Designing a Three-Helix Minibinder Against MsrA

The target is bacterial peptide methionine sulfoxide reductase MsrA, an enzyme that repairs oxidized methionine; the sequence used may be one domain of it: MPQREVATLAGGCFWCLEAAFQDLKGVESVQSGYAGGRVANPSYEDVCTGTTGHAEVVQITFDPQIITFDDLLHVFFTIHDPTTVNRQGADVGTQYRSAIFYHSPEQKATAERVIAELQAGKLWDEPVVTELRLKQPA

The starting design is a minibinder of 70 residues: SLVFAFIHVLKLFRSMLSPREIKIMLFAFRLEGIISKEEYERRVEKMEKSKDPEKVYRDALEFFEELANQ

The two are predicted to dock like this:
Amino acid sequence: MPQREVATLAGGCFWCLEAAFQDLKGVESVQSGYAGGRVANPSYEDVCTGTTGHAEVVQITFDPQIITFDDLLHVFFTIHDPTTVNRQGADVGTQYRSAIFYHSPEQKATAERVIAELQAGKLWDEPVVTELRLKQPA
Amino acid sequence: SLVFAFIHVLKLFRSMLSPREIKIMLFAFRLEGIISKEEYERRVEKMEKSKDPEKVYRDALEFFEELANQ
């Protein structure tokens, strides 16, 4: 089977993220979910309490020979506002924060580079506040 | 490729995208070497001088489709 890679991205409402990624060539699947909190396998009700620390995410399974993690990050930064702490537009709360949950040192390095390059471009009126976290297994 | 991905995003979100989002796409093309710094600057200047949002969208989509054919 071809080598597949996984990206886990948080940028507000995961329905909008899902729409942007699911039909891209090289993207095999997009799964909406939660990540980054203190409670393993949280229910919808658990996240709604605001006490788990989880963000809404999409988990993207892709073929890196067709579309790269770098490419996915560029799409990610065009479709959400990465400058608002614990908010995406009208959606206020830690579950709507901008975050990249990296799965490898290579993904971390790519995310750091892309963020630095985009910040140098002065594309937004405020600094990029996207959180970088190691994606925890289950 | 990134070019095809951004064409998809333009078509999906059309009226919800502002000149800022298109500028971010153009900047990504510059970072990836798809367009030169000079081409980026020229395109951004033209876009920012425009008072017609529909024309800005059409010009961007047209340009991205030209890139896809190279």

The binder is a bundle of three helices, and it meets the target mainly through helix 1 and helix 2. On the target, the site is built from several pieces. One helix offers D70, D71, H74, V75 and T78, a mixture of acidic, polar and greasy side chains. Beside it lie E117, L118 and G121 at the end of another helix, followed by a loop with L123, W124 and D125. A third patch, around A19, A20 and L24, faces binder helix 1. All the structures were computed, and changes in binding were judged from a structure prediction model's view of the interface, not measured in the lab. Each step below was made on the best design so far and compared with it.

Step 1 was A28S/E32K, a pair of mutations on helix 2 of the binder. It is predicted to strengthen binding, so both mutations were carried forward. In the starting design, A28 only rested against target H74, while E32 sat close to target D70, acid beside acid. Afterwards, S28 kept its place against H74 and added a hydrogen bond to it, and K32 formed salt bridges with D70 and D71 while also touching H74. Replacing a repulsion with an attraction probably helped, but the two mutations were not tested apart, so neither can be given the credit alone.

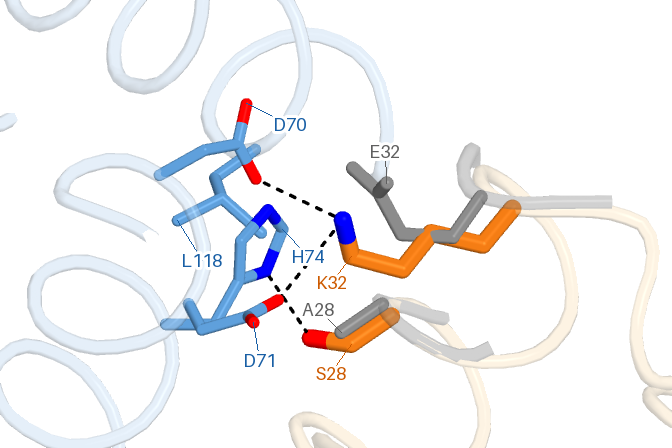
A28S/E32K beside target residues D70, D71, H74 and L118, with the old side chains in gray, the new ones in orange and the target in blue. In every panel, a dashed line is a polar contact in that particular model; the description keeps to bonds found in a majority of the models.

Step 2 was F6Q, on helix 1. Binding is predicted to stay about the same, and the best design so far was kept. The phenylalanine had lain against target H74 and V75. The glutamine gave up those contacts and made a hydrogen bond to target T78 instead. One plausible reading is that the polar contact roughly paid for the lost greasy one, at a spot where the target offers both kinds of surface.

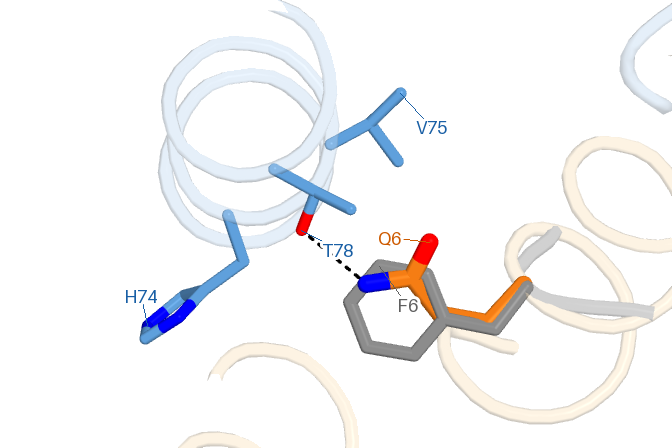
F6Q beside target residues H74, V75 and T78.

Step 3 was F27L/Y40R, with one mutation on helix 2 and the other on helix 3. The pair is predicted to weaken binding, and it was dropped. F27 had been in contact with target L118, G121 and L123; L27 still met the two leucines but no longer G121. At position 40, tyrosine and arginine alike only grazed L123. Nearby, binder K23 lost its contact with L123 and E21 its contact with T78, though F6 gained one with T78. The smaller, non-aromatic side chain at 27 may have filled the site less well, but the pairing leaves that unproven.

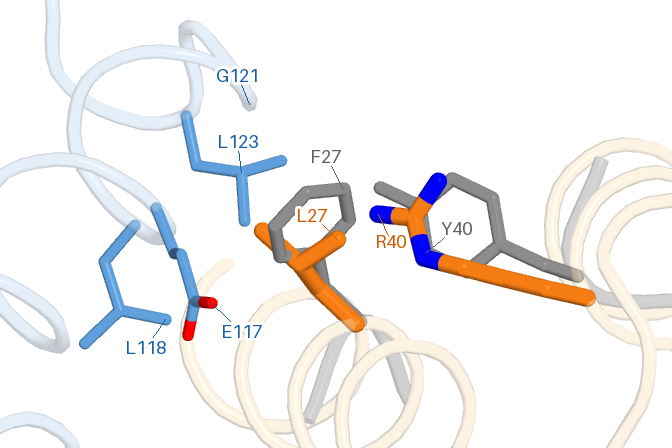
F27L/Y40R beside target residues E117, L118, G121 and L123.

Step 4 was E21L, near the start of helix 2. It is predicted to make little difference, and E21 stayed. Both the glutamate and the leucine lay against target T78. With leucine in place, F6 also reached T78 and F13 reached target I79, yet these extra contacts brought no predicted gain. Threonine has a polar group as well as a methyl group, so a purely greasy partner may leave part of it unanswered.

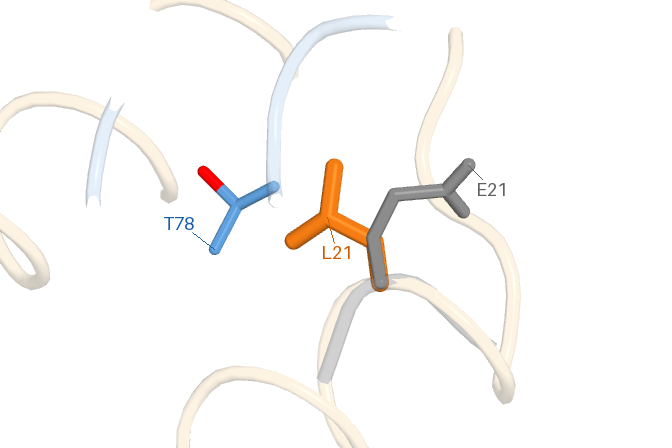
E21L beside target residue T78.

Step 5 was H8V, on helix 1. Predicted binding hardly moved, and the histidine was retained. Each side chain rested against target L24, and no other contact changed. Since L24 is greasy and asks only for a surface to lie against, it is reasonable that either residue would serve.

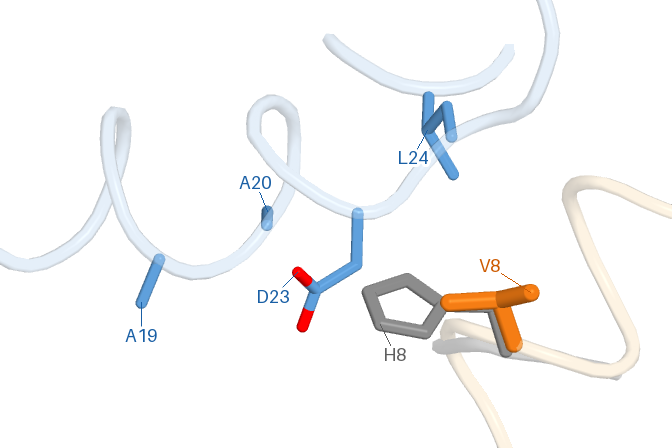
H8V beside target residues A19, A20, D23 and L24.

Step 6 returned to position 21 with E21D. Once again, binding is predicted to be about unchanged, and the mutation was not kept. Aspartate carries the same charge as glutamate on a shorter side chain, and its contact with target T78 shrank to a marginal one. That so little followed suggests the glutamate's own contact with T78 had not been worth much.

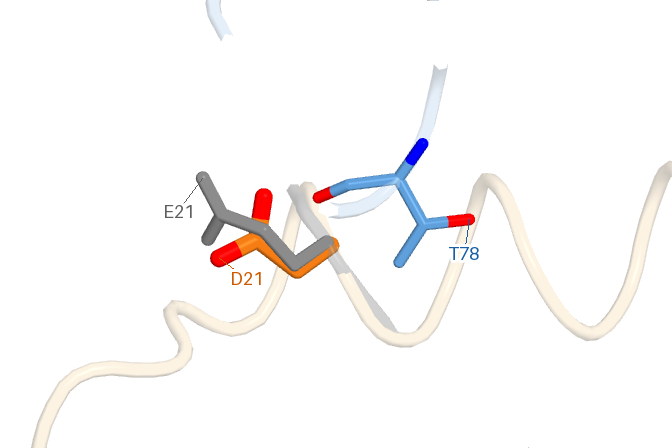
E21D beside target residue T78.

Step 7 was L31V, toward the end of helix 2. The prediction shows no real change, and L31 remained. Leucine and valine both lay against target E117, presumably against the carbon part of that side chain, since neither can answer its charge. The loss of a little greasy bulk seems to matter little here.

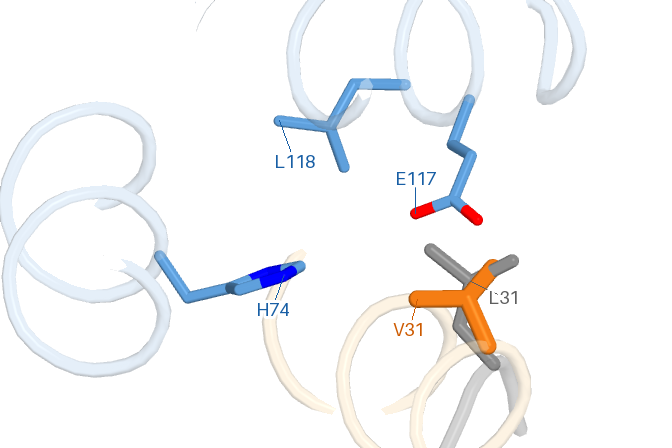
L31V beside target residues H74, E117 and L118.

Step 8 was I34L, in the loop that follows helix 2. It is predicted to leave binding much as it was, and the isoleucine stayed. Neither residue kept any lasting contact with the target, and the two are close in size and equally greasy, so a flat result is what one would expect.

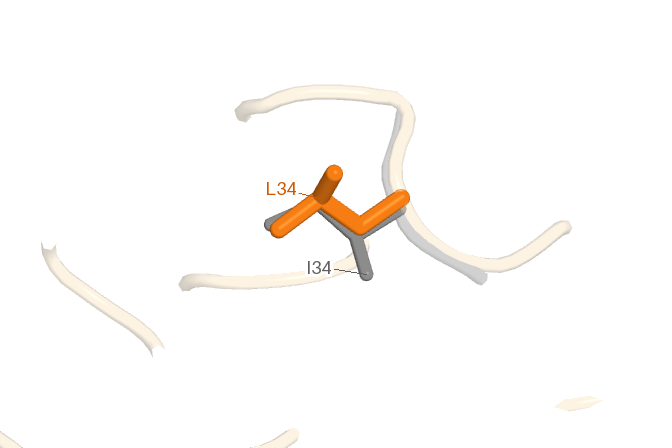
I34L, with no target residue close enough to be drawn.

Step 9 was A5K/F27W, joining a mutation on helix 1 to one on helix 2. Together they are predicted to leave binding about level, and neither was carried forward. K5 kept the contact with target L24 that A5 had made, and extended to I67 and D71. W27 held on to L118, G121 and L123, added A120, and made a hydrogen bond to the backbone of E117. Against this, binder L2 lost its contact with D71 and E21 its contact with T78, while F6 gained T78. The gains and losses may have cancelled, though the pair cannot show what each mutation did.

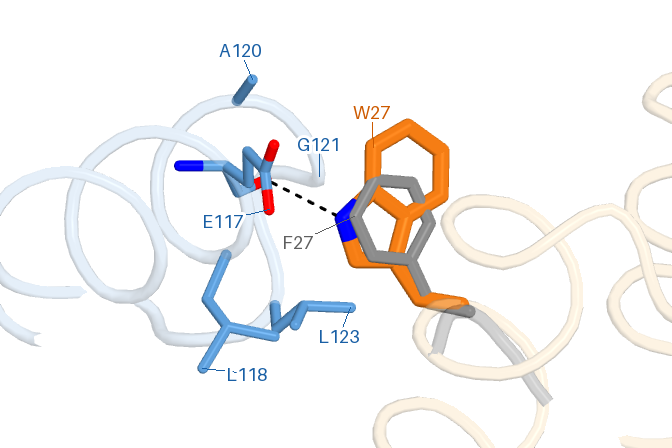
F27W, from the A5K/F27W pair, beside target residues E117, L118, A120, G121 and L123.

Step 10 was F27Y, alone. This too is predicted to be about neutral, and F27 was kept. The tyrosine preserved every contact of the phenylalanine, with target L118, G121 and L123, and its side chain also made hydrogen bonds to the backbone of E117 and G121. The aromatic ring appears to be what this pocket needs; the added polar group was accepted but brought no predicted benefit.

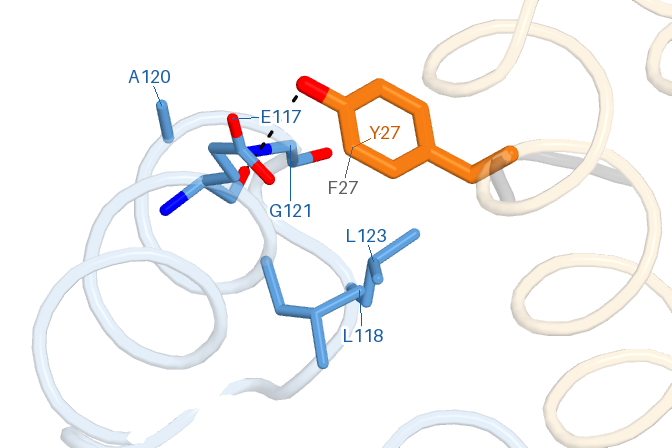
F27Y beside target residues E117, L118, A120, G121 and L123.

Step 11 was M25E/S28Y, both on helix 2. The pair is predicted to weaken binding greatly, and it was discarded. M25 had rested against target T78; E25 stayed there and added a hydrogen bond. S28 had been hydrogen-bonded to H74; Y28 still lay against H74 but bonded to D71 instead. The local contacts therefore look respectable. The trouble shows elsewhere: the whole binder shifted on the target, and helix 1 lost the contact of L2 with H74 and those of A5 and H8 with L24. The bulk of the tyrosine may have pushed the helices out of place, but the charge at 25 could equally be to blame.

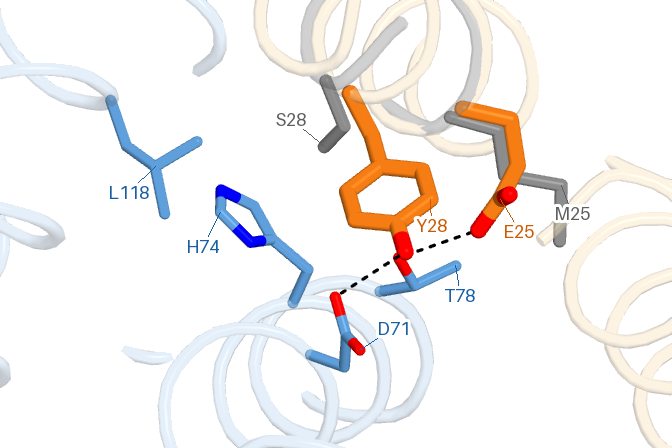
M25E/S28Y beside target residues D71, H74, T78 and L118.

Step 12 was M25T, which changed position 25 by itself. It is predicted to weaken binding, so the methionine stayed. M25 had lain against target T78, and the threonine made only a glancing contact there. F6 picked up a contact with T78, evidently not enough to compensate. Threonine is shorter and more polar than methionine, and probably leaves this spot underfilled.

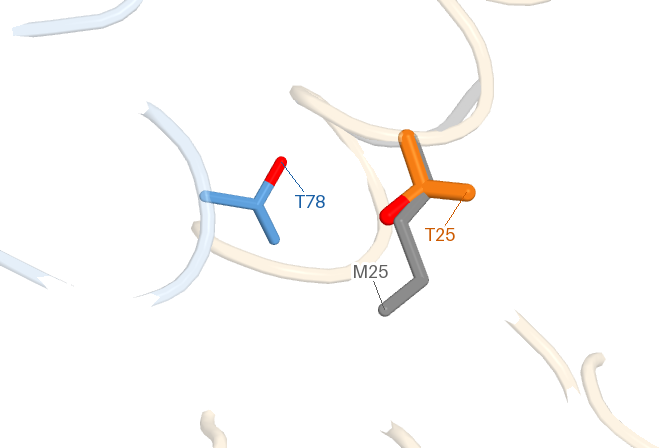
M25T beside target residue T78.

Step 13 was E21Q, a third mutation at position 21. It is predicted to strengthen binding, and it was carried forward, joining S28 and K32 in the best design so far. The glutamate had merely rested against target T78, whereas the glutamine's side chain made a hydrogen bond to the backbone of that residue. Glutamine is about the size of glutamate but uncharged. The comparison with steps 4 and 6 is instructive: leucine cannot form such a bond, and aspartate was shorter and still charged. A neutral polar side chain of this length seems to suit the position.

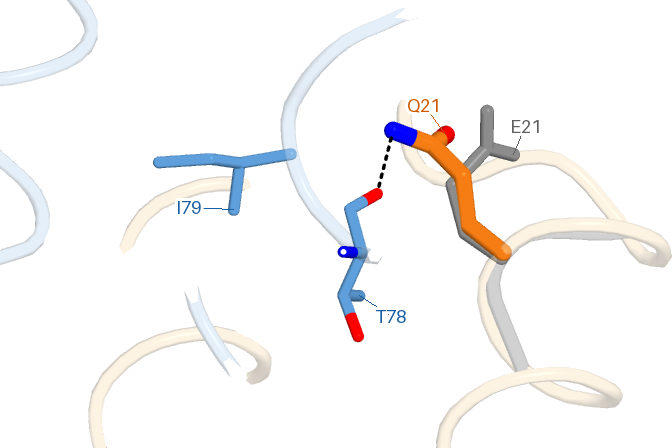
E21Q beside target residues T78 and I79.

Step 14 was F27R/R43Q, with the second mutation on helix 3. It is predicted to weaken binding severely, and was not kept. R27 stayed against target G121 and L123 but lost L118. Position 43 had no lasting contact with the target before or after, which points to position 27 as the likelier cause, without proving it. A charged side chain is a poor replacement for an aromatic one on a largely greasy surface.

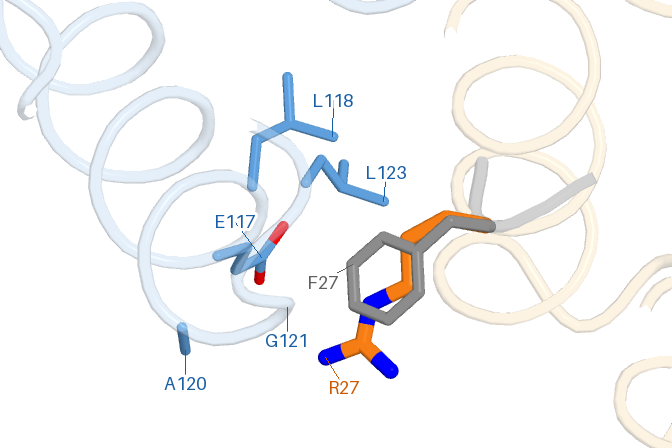
F27R, from the F27R/R43Q pair, beside target residues E117, L118, A120, G121 and L123.

Step 15 was F27V, again at position 27 but unaccompanied. Weaker binding is predicted, and the phenylalanine stayed. Valine kept only the contact with target L123, losing L118 and G121. Here the effect belongs to one mutation: valine is greasy, but it is small and has no ring, and it probably leaves much of the pocket empty.

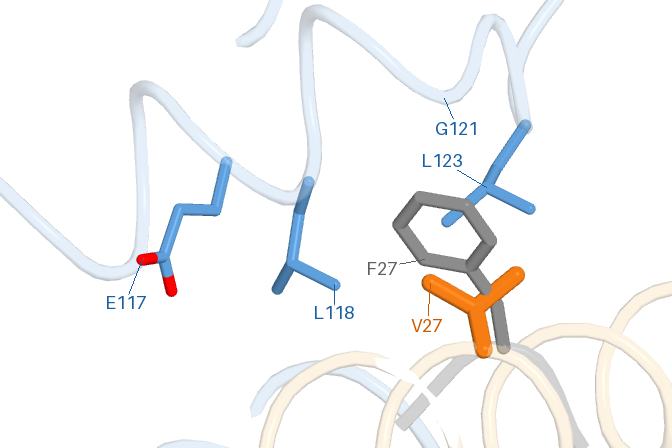
F27V beside target residues E117, L118, G121 and L123.

Step 16 was M25F. A large loss of binding is predicted, and M25 was kept. The contacts do not explain this result. Phenylalanine still lay against target T78, and F6 even gained a contact with the same residue. A rigid aromatic ring may simply fit less well here than the flexible methionine, but that is a guess from the shapes of the side chains.

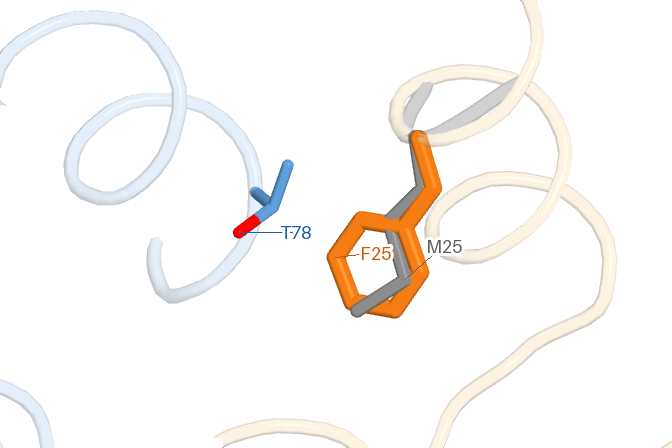
M25F beside target residue T78.

Step 17 was S1F/F27W, the first mutation lying at the very start of the chain. The pair is predicted to weaken binding badly, and was rejected. S1 had only brushed target I66, while F1 settled against target K25, and binder L2 lost its contact with D71. W27 made the same contacts as in step 9, including the hydrogen bond to the backbone of E117. Since tryptophan was tolerated there, suspicion falls on S1F, but the partner mutation and residue 21 both differed between the two steps, so the cause stays open.

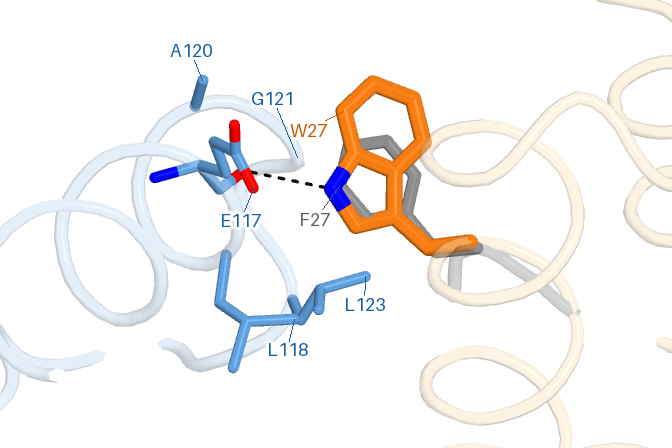
F27W, from the S1F/F27W pair, beside target residues E117, L118, A120, G121 and L123.

Step 18 was F6Y, on helix 1. Binding is predicted to be about the same, and F6 was retained. The tyrosine kept the contacts with target H74 and V75, also lay against T78, and made hydrogen bonds to T78 and to the backbone of H74. As with F27Y, a richer set of contacts did not become a predicted gain, and the contacts alone do not say why.

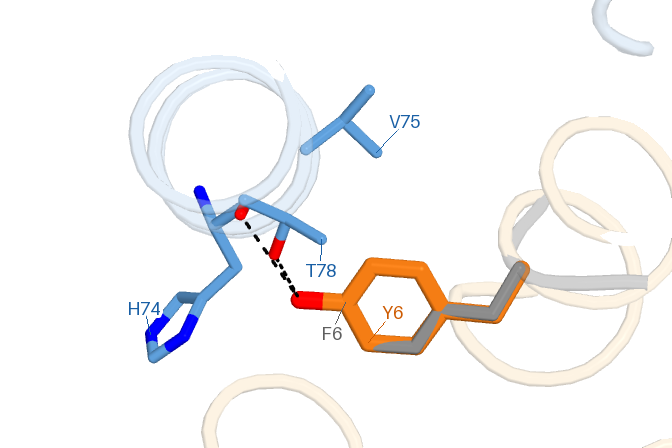
F6Y beside target residues H74, V75 and T78.

Step 19 was F6I/F27Y, one mutation on each of the two main helices. Little change is predicted, and the best design so far stood. I6 touched target V75 and T78 only lightly and lost H74, while Y27 made the same hydrogen bonds to the backbone of E117 and G121 as in step 10. Position 6 seems to bear a reduced contact without much cost, at least beside Y27.

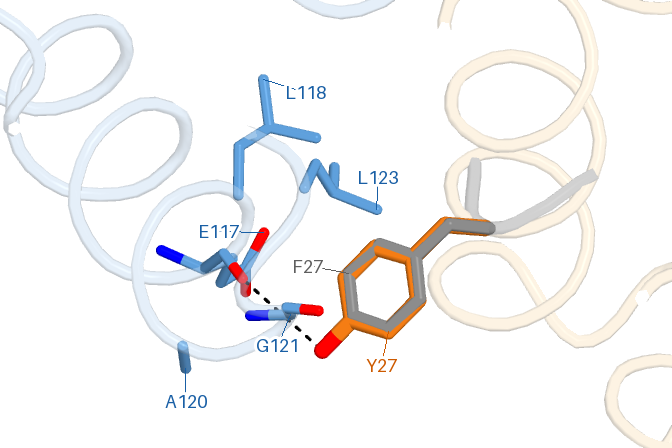
F27Y, from the F6I/F27Y pair, beside target residues E117, L118, A120, G121 and L123.

The best design overall is therefore the one reached at step 13, which carries E21Q, A28S and E32K. Its binding is predicted to be much stronger than that of the starting design: SLVFAFIHVLKLFRSMLSPRQIKIMLFSFRLKGIISKEEYERRVEKMEKSKDPEKVYRDALEFFEELANQ

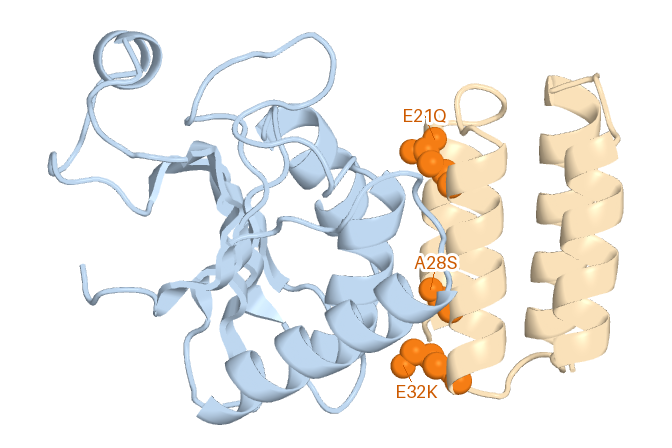
The whole complex, with the target in pale blue, the binder in pale orange and the side chains that differ from the start as orange spheres.

Taken together, the predictions favor a binder whose helix 2 carries most of the specific chemistry. At position 32, near target D70 and D71, they favor a positive side chain such as lysine and speak against an acidic one; at position 28, a small polar residue that can bond to H74. Those two lessons rest on a pair of mutations made together. At position 21, glutamine is favored for its bond to the backbone of T78, ahead of glutamate, aspartate or leucine.

Two positions call for greasy side chains of a particular shape. Position 25 favors methionine: threonine and phenylalanine were each predicted to be worse, and glutamate also fared badly, though alongside S28Y. Position 27, facing L118, G121 and L123, favors phenylalanine or tyrosine. Valine was predicted to be weaker by itself, leucine and arginine were weaker in pairs, and tryptophan gave mixed results depending on its company.

Helix 1 looks more forgiving. Position 6 accepted phenylalanine, tyrosine or glutamine, and isoleucine beside Y27; position 8 accepted histidine or valine against L24. On helix 2, position 31 took leucine or valine. R20, K23 and I24 also meet the loop at L123 and W124, with R20 forming a salt bridge to D125, but they were never varied, so their importance is untested. What the predictions advise against is acid near D70 and D71, a small or charged residue at position 27, and bulk at position 28, this last with the doubt that it was tried only together with M25E. They also show that adding contacts does not by itself promise stronger predicted binding.